The target was a cupin domain-containing protein from bacteria: MVIKELLEKLETSPIPVAGALHAGENFRVLVLAFKKGMILKEHKAHTPGKLTVVNGRVVYTEGEKKIPLSVYEHTDIPLGIPHTVEALEDSVCFLTQG

The starting antibody Fv, numbered sequentially along each chain, was: VH: QVQLVQSGAEVKKPGASVKVSCKAFGYISSNNDTHWVRQAPGQGLEWVGWIHPDLDWTRYAQKFQGRVTMTRDTSISTAYMELSRLRSDDTAVYYCARFGFVGRKLRSSWGQGTMVTVSS VL: DIQMTQSPSSVSASVGDRVTIACQASQYISDKLNWYQQRPGKAPQLLIYKASKLASGVPSRFSGSGSGTDFTLTINSLQPEDFATYYCQQTKEFPLTFGGGTKLEIK

A model of the two together, with the target as the first chain:
Amino acid sequence: MVIKELLEKLETSPIPVAGALHAGENFRVLVLAFKKGMILKEHKAHTPGKLTVVNGRVVYTEGEKKIPLSVYEHTDIPLGIPHTVEALEDSVCFLTQG
Amino acid sequence: QVQLVQSGAEVKKPGASVKVSCKAFGYISSNNDTHWVRQAPGQGLEWVGWIHPDLDWTRYAQKFQGRVTMTRDTSISTAYMELSRLRSDDTAVYYCARFGFVGRKLRSSWGQGTMVTVSS
Amino acid sequence: DIQMTQSPSSVSASVGDRVTIACQASQYISDKLNWYQQRPGKAPQLLIYKASKLASGVPSRFSGSGSGTDFTLTINSLQPEDFATYYCQQTKEFPLTFGGGTKLEIK
Repeated sequence: MVIKELLEKLETSPIPVAGALHAGENFRVLVLAFKKGMILKEHKAHTPGKLTVVNGRVVYTEGEKKIPLSVYEHTDIPLGIPHTVEALEDSVCFLTQG
Repeated sequence: QVQLVQSGAEVKKPGASVKVSCKAFGYISSNNDTHWVRQAPGQGLEWVGWIHPDLDWTRYAQKFQGRVTMTRDTSISTAYMELSRLRSDDTAVYYCARFGFVGRKLRSSWGQGTMVTVSS
Repeated sequence: DIQMTQSPSSVSASVGDRVTIACQASQYISDKLNWYQQRPGKAPQLLIYKASKLASGVPSRFSGSGSGTDFTLTINSLQPEDFATYYCQQTKEFPLTFGGGTKLEIK
């Protein structure tokens, strides 16, 4: 059970955890899990994707643009643009790529 | 169960670089990040860094910043650690490790270690 | 960086003995501490995580305790296979630093 395993790993992790929920030749779905206050540090995506909040609440930051996302909200993550995700609550997100 | 097999021993001169591979076999769980840990002869364990291949996340101990690069090739389930500008105190066994759950208990899987010897 | 101090650096003991090994963090780490066993010539193996939880396949004669900065590994009724070096490691924040190790030798 990927999500349950990631939530257990989160209890021993100093940063957000991630793992593949499902993947094919041209796509994948990642689960991201955060404790409140954790930050996925600024980085660039190598594949375009969509970040969707399944539980909790996060802020997606891209340059000066800040997008708060609550449950069931989503945002596109463009290729090659630096971004940051911060959890305002304990959160679970899906990152779909492909 | 994940099994980790590392590349063979290497002898290098000061100033050279080394690239160690760590190939995973068996069931690959939802978590495929890799830790690198080294151990100089007769000494304790030293954490070198960590990579999560799915998110391009890396973290390195400060003493290795600028000299170490951790990469991966997911198509062959292999993680790599490259250490540049080698010096004699980099002589050590380098281990890769992964952590995963069996039931509700954590388990570690370690490669067999790769001896890197730096001598003039 | 968080510094981890182990004591003693070595201990001699007999099969059947009870041994305790201490580990101290330079700052508060909650329960974010692992213990590892390393037999001579082998890779380390996880024994205890989150200060007190036994890793998969680890015998119940191993136990961990502590929180905050002070932690203890206890081995009850030593077996021949327990003669090894033991390391603590904090998992609170990167870099994930190890203690200096405690070598457990047969008396």

All structures and binding effects described here were predicted by computation, and none was measured in an experiment.

When heavy W57→F was introduced, the predicted verdict for binding was impairment. In CDR-H2, the tryptophan had rested against target I15, P16 and L40. With phenylalanine the complex could not be placed reliably, so there were no new contacts to compare. The smaller ring may have covered this hydrophobic patch less well. The starting sequence remained the working design.

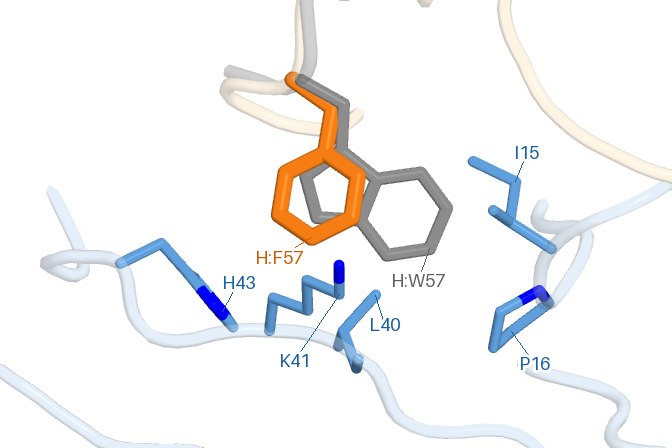
Heavy W57→F beside target I15, P16 and L40, with the old side chain in gray, the new one in orange and target residues in blue. Each close-up shows one of several predicted models, with close polar atoms joined by dashes; the text follows the consensus of the predictions, so the two can differ.

Heavy P53→M came out ahead of the working design in the prediction and was kept. Neither residue at this CDR-H2 position held a consistent contact with the target, and heavy L55 lost its packing against target A18, so the contacts did not explain the gain. Replacing proline frees the backbone, which might have let the loop settle differently.

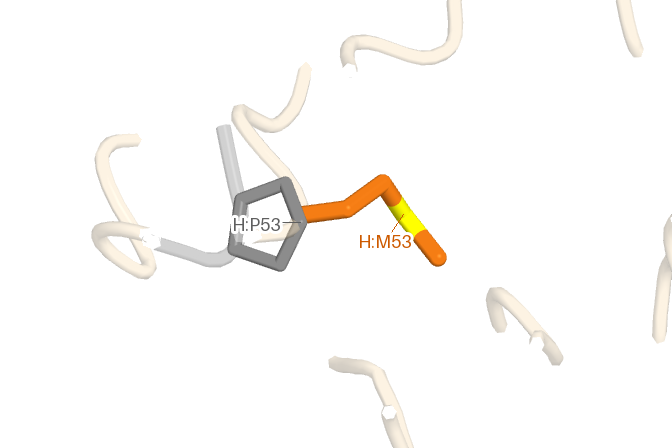
Heavy P53→M, with no target residue near enough to be drawn.

What heavy R104→I did to modelled binding was weaken it. This CDR-H3 arginine had formed a salt bridge with target E8 at the start, although it only grazed that residue in the working design. Isoleucine made no lasting contact, and a new hydrogen bond from the heavy S30 backbone to target E5 did not compensate. A positive charge near the acidic side of the target helix probably helped even without close pairing, and the arginine stayed.

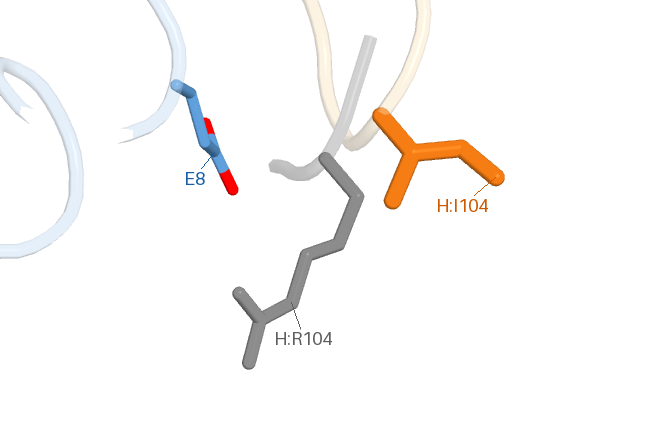
Heavy R104→I next to target E8.

For heavy N32→D + light T91→S, the computed verdict was improvement, and both mutations were carried forward. Before and after, heavy position 32 in CDR-H1 only brushed target A18, while light position 91 in CDR-L3 lay at the fringe of target T12 and P14. Elsewhere, the heavy F99 backbone gained a hydrogen bond to target K9. The added negative charge may have suited the neighbourhood of that lysine, but neither mutation was tested alone.

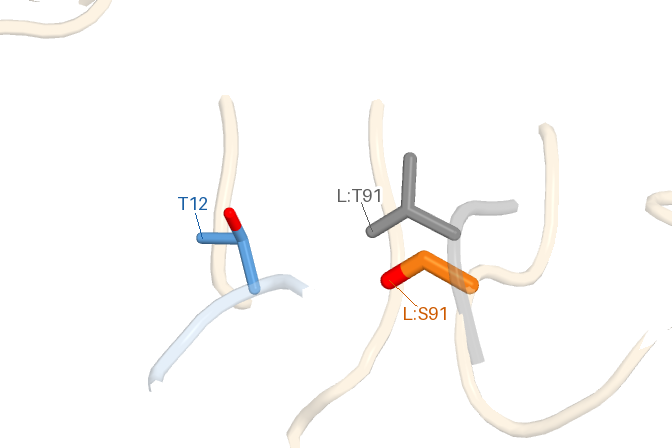
Light T91→S next to target T12.

The candidate heavy N31→S + heavy D54→F + light S91→V was predicted to come out ahead of the working design, and replaced it. In CDR-H1, heavy N31 had lain against target L6, K9 and V17 and bonded to the backbone of target A18. The smaller serine still packed against target L6 and K9, and hydrogen-bonded to target E5 and K9. Heavy F54 exchanged a backbone hydrogen bond to target R28 for packing across target A20, R28 and L30, a surface suited to an aromatic ring. Light V91 remained peripheral.

The surrounding contacts also rearranged. Heavy S30 left target V2 and E5 to sit against target G19 and bond to the A20 backbone, heavy S29 picked up target E5, and heavy F99 lost its bond to target K9. Heavy D32 now formed a salt bridge with that lysine. This candidate alone could not apportion the gain among its mutations.

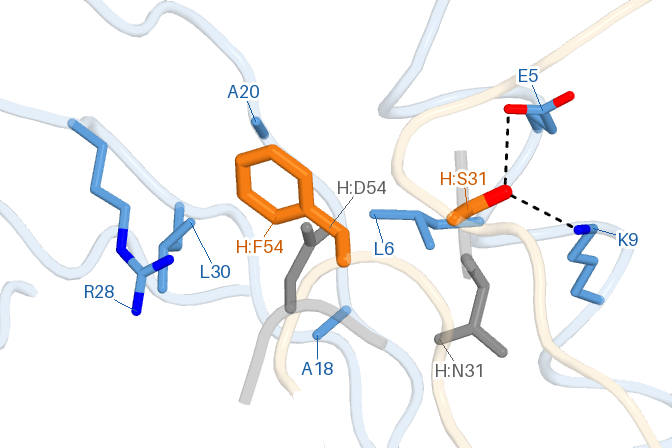
Heavy N31→S + heavy D54→F among target E5, L6, K9, A18, A20, R28 and L30.

Heavy D32→Q greatly weakened predicted binding and was dropped. The neutral glutamine gave up the salt bridge to target K9 and lay against target A18 and G19. The pose shifted, with heavy Y27 losing target E5 and heavy S30 moving from target G19 and A20 to E5. Heavy D33 took over the pairing with target K9, but apparently could not stand in for an aspartate at heavy position 32.

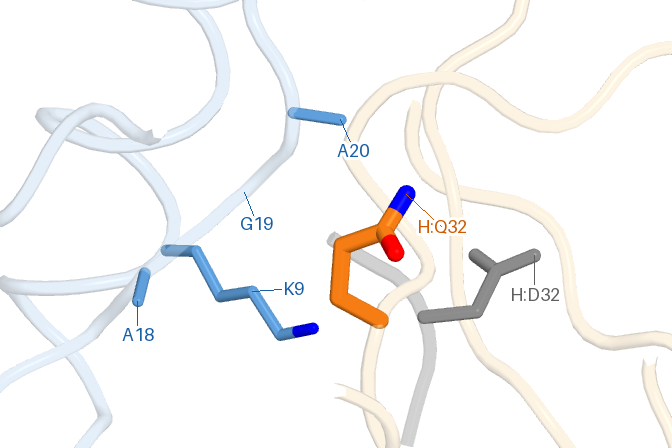
Heavy D32→Q with target K9, A18, G19 and A20.

With heavy D32→W + light V91→I, the modelled verdict was impairment, and neither was retained. The tryptophan merely skimmed target K9, which lost a hydrogen bond from heavy S31 and again paired with heavy D33. The longer light I91 reached target T12 and packed against it. Loss of the aspartate seemed the likelier cause, given the glutamine result, although the two mutations were not separated.

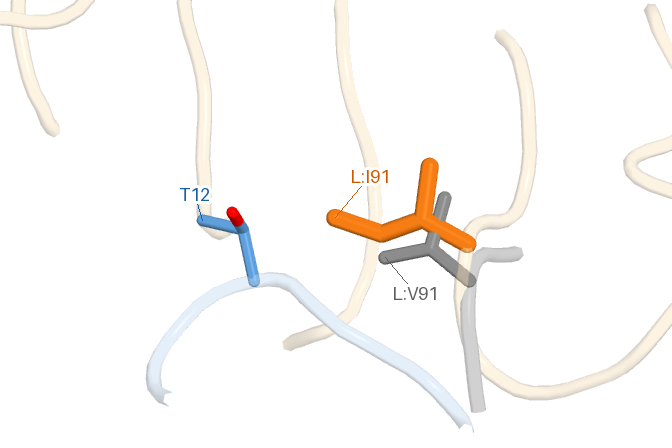
Light V91→I next to target T12.

Heavy H52→N fell far behind the working design in the prediction and was set aside. The CDR-H2 histidine had hydrogen-bonded to the backbone of target A18, in a strand that the shorter asparagine hardly reached. The pose moved: heavy W57 gained packing against target I15 and P16, but heavy S30 let go of target G19 and A20, and heavy Y27 of target E5. The histidine's bond probably helped align the heavy loops with the strand.

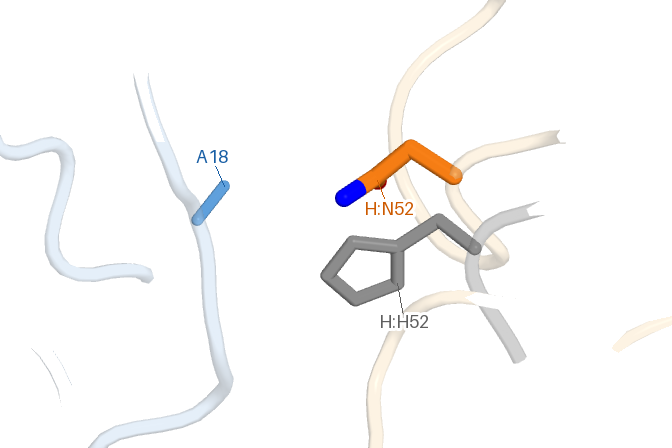
Heavy H52→N next to target A18.

What heavy S30→G + heavy H52→N + light F94→R did to computed binding was weaken it severely, so the working design stood. No dependable pose emerged. The original residues had engaged target G19 and A20, the target A18 backbone, and target P14 and I15, respectively. The histidine mutation had already been very costly alone. Loosening CDR-H1 with glycine and placing a charge beside a nonpolar target loop may have added to the cost.

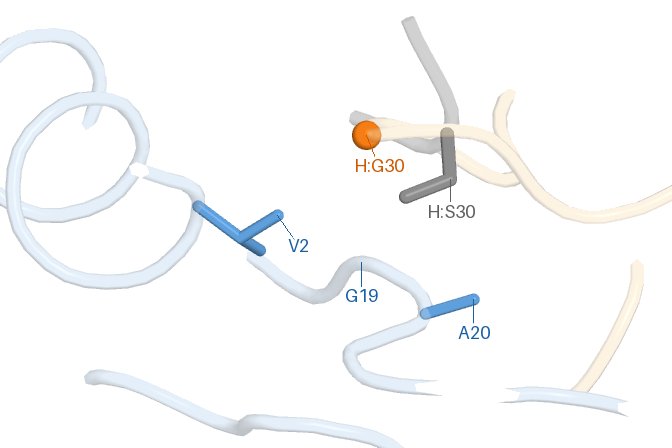
Heavy S30→G with target V2, G19 and A20.

When heavy H52→N + heavy F54→Y + light K92→Y was introduced, the predicted verdict was a large impairment, and the candidate was discarded. Asparagine again lost the bond to target A18. Heavy Y54 kept aromatic packing, now against target G19, A20 and L30, and its backbone bonded to target R28. Light position 92 in CDR-L3 stayed at the margin of target P14. Heavy Y27 and S29 lost target E5, and heavy S30 lost its bond to target A20. The missing histidine could have accounted for the result, leaving the tyrosines' effects unresolved.

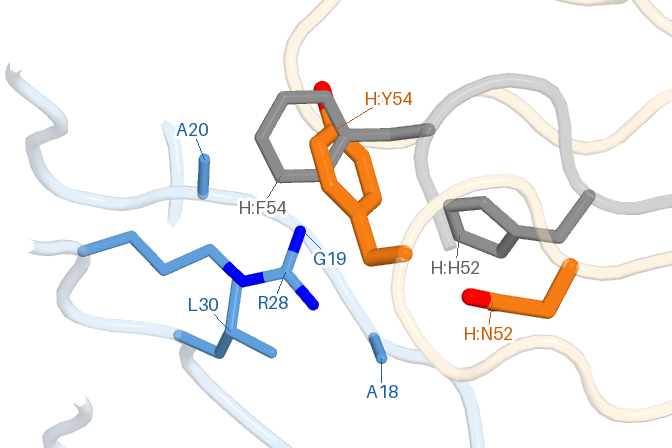
Heavy F54→Y + heavy H52→N with target A18, G19, A20, R28 and L30.

Heavy S30→G + light K92→Y + light F94→L was computed to trail the working design and was not adopted. Glycine traded the serine's hold on target G19 and A20 for a backbone bond to target K9. Heavy D32 took up those strand contacts, while heavy Y27 and S31 lost their bonds to target E5. Light L94 still covered target P14 and I15, and light Y92 scarcely met the target. The rearranged CDR-H1 suggested glycine as the cause, without isolating it.

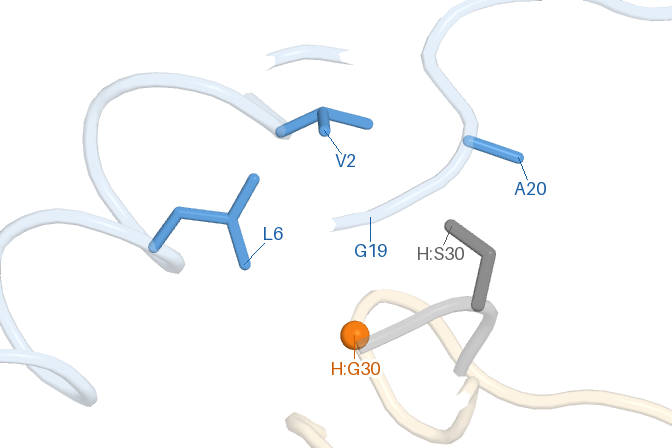
Heavy S30→G with target V2, L6, G19 and A20.

The effect of heavy S31→Y + light Y49→Q was to weaken predicted binding sharply, and both were rejected. The serine's hydrogen bonds and packing along target E5, L6 and K9 gave way to a glancing contact with K9, and heavy Y27 and S29 also lost target E5. In the framework, light Y49 had leaned on target T12, whereas glutamine only brushed target E8. Tyrosine was plausibly too bulky for the serine's place against the helix, though the lost light-chain packing may also have mattered.

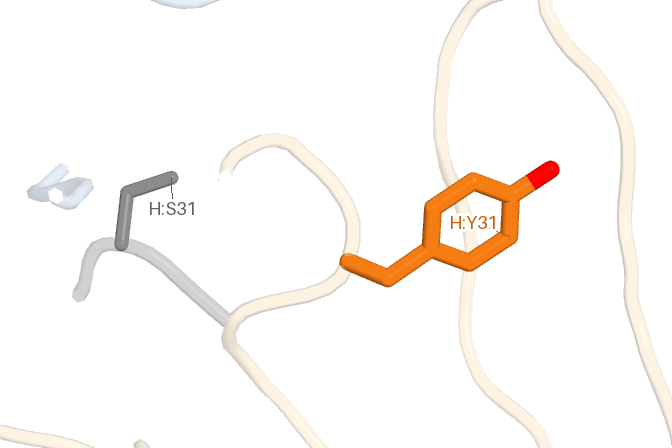
Heavy S31→Y, with the old binder laid onto the new pose and no target residue near enough to be drawn.

For light K92→Y alone, the modelled verdict was essentially no change, and the lysine stayed. Both side chains made only faint contact with target P14, which suggested that this mutation had contributed little to the earlier combined losses. Heavy Y27 lost its hydrogen bond to target E5 here too, so that bond appeared dispensable on its own.

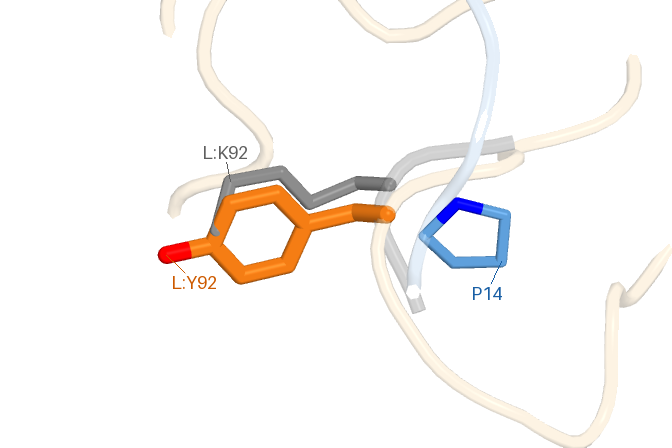
Light K92→Y next to target P14.

The reversion heavy F54→D came out far behind the working design in predicted binding, so phenylalanine was retained. Aspartate made a salt bridge and a backbone hydrogen bond with target R28 and still touched target L30, but the ring's packing against target A20 and R28 was gone. Heavy S29 and S31 also lost their bonds to target E5, and heavy D32 its salt bridge to target K9. Tested in isolation, the ring was favored over the charge pair, perhaps because it also supported the placement of CDR-H1.

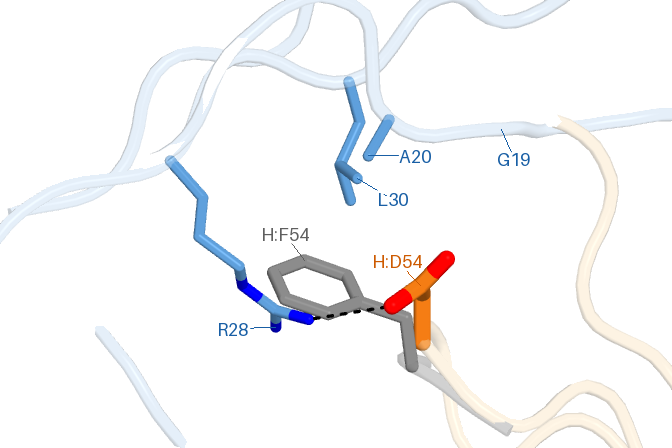
Heavy F54→D with target G19, A20, R28 and L30, the old binder laid onto the new pose.

What heavy S31→W + heavy W57→I did to modelled binding was weaken it greatly, and neither mutation was kept. Like tyrosine before it, heavy W31 retained only a slight contact with target K9. Heavy I57 lay against target L40 and H43, where the tryptophan had covered target A18 and L40. The pose shifted, and heavy S29 left target E5 for the A20 backbone. Crowding at the helix and reduced hydrophobic coverage were both plausible causes.

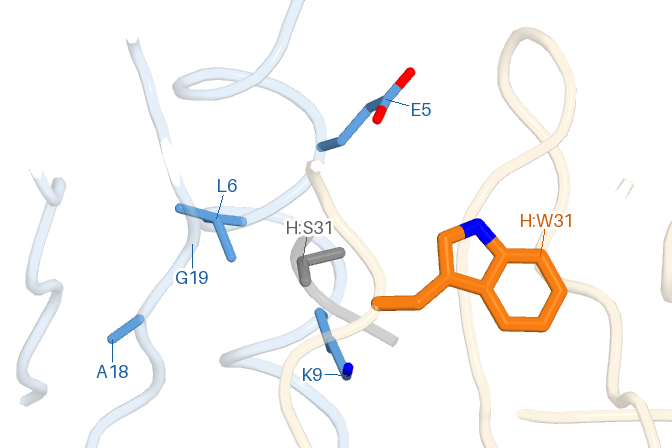
Heavy S31→W with target E5, L6, K9, A18 and G19.

The best design overall carried heavy N31→S + heavy N32→D + heavy P53→M + heavy D54→F + light T91→V. It had a confidently modelled interface and was predicted to bind far better than the start.

Its sequence was: VH: QVQLVQSGAEVKKPGASVKVSCKAFGYISSSDDTHWVRQAPGQGLEWVGWIHMFLDWTRYAQKFQGRVTMTRDTSISTAYMELSRLRSDDTAVYYCARFGFVGRKLRSSWGQGTMVTVSS VL: DIQMTQSPSSVSASVGDRVTIACQASQYISDKLNWYQQRPGKAPQLLIYKASKLASGVPSRFSGSGSGTDFTLTINSLQPEDFATYYCQQVKEFPLTFGGGTKLEIK

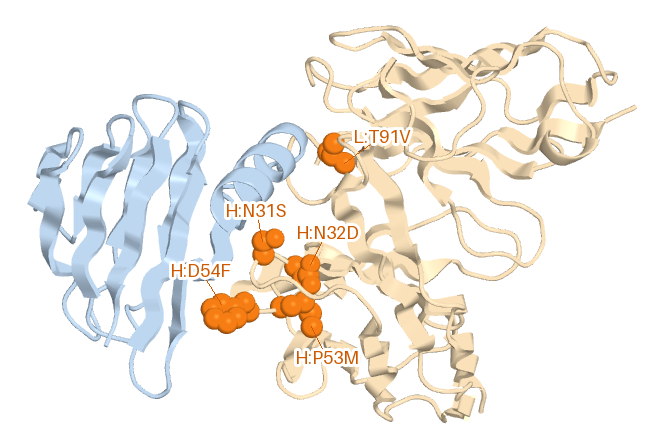
The whole final complex, with the target in pale blue, the binder in pale orange and side chains that differ from the start as orange spheres.

Against the target helix bearing E5 and K9, the predictions favored a small, polar CDR-H1, with serines at heavy 29 and 31 for hydrogen bonds and aspartate at heavy 32 for the lysine. Along the target strands, they favored heavy S30 and H52 bonding to the backbone of target A20 and A18, phenylalanine at heavy 54 over target A20, R28 and L30, and tryptophan at heavy 57 against target A18 and L40. Methionine at heavy 53 and arginine at heavy 104 were preferred despite little direct contact. Heavy W50 and light F94 covered the nonpolar target loop around I15, heavy F101 lay along the helix, and light Y49 and K50 met target T12 and E11, though none of these was varied alone.

The predictions disfavored removing the charge at heavy 32 or 104, shortening heavy H52, shrinking heavy W57, or trading the ring at heavy 54 for a salt bridge. On the weaker evidence of combined mutations, they also argued against large aromatics at heavy 31 and glycine at heavy 30.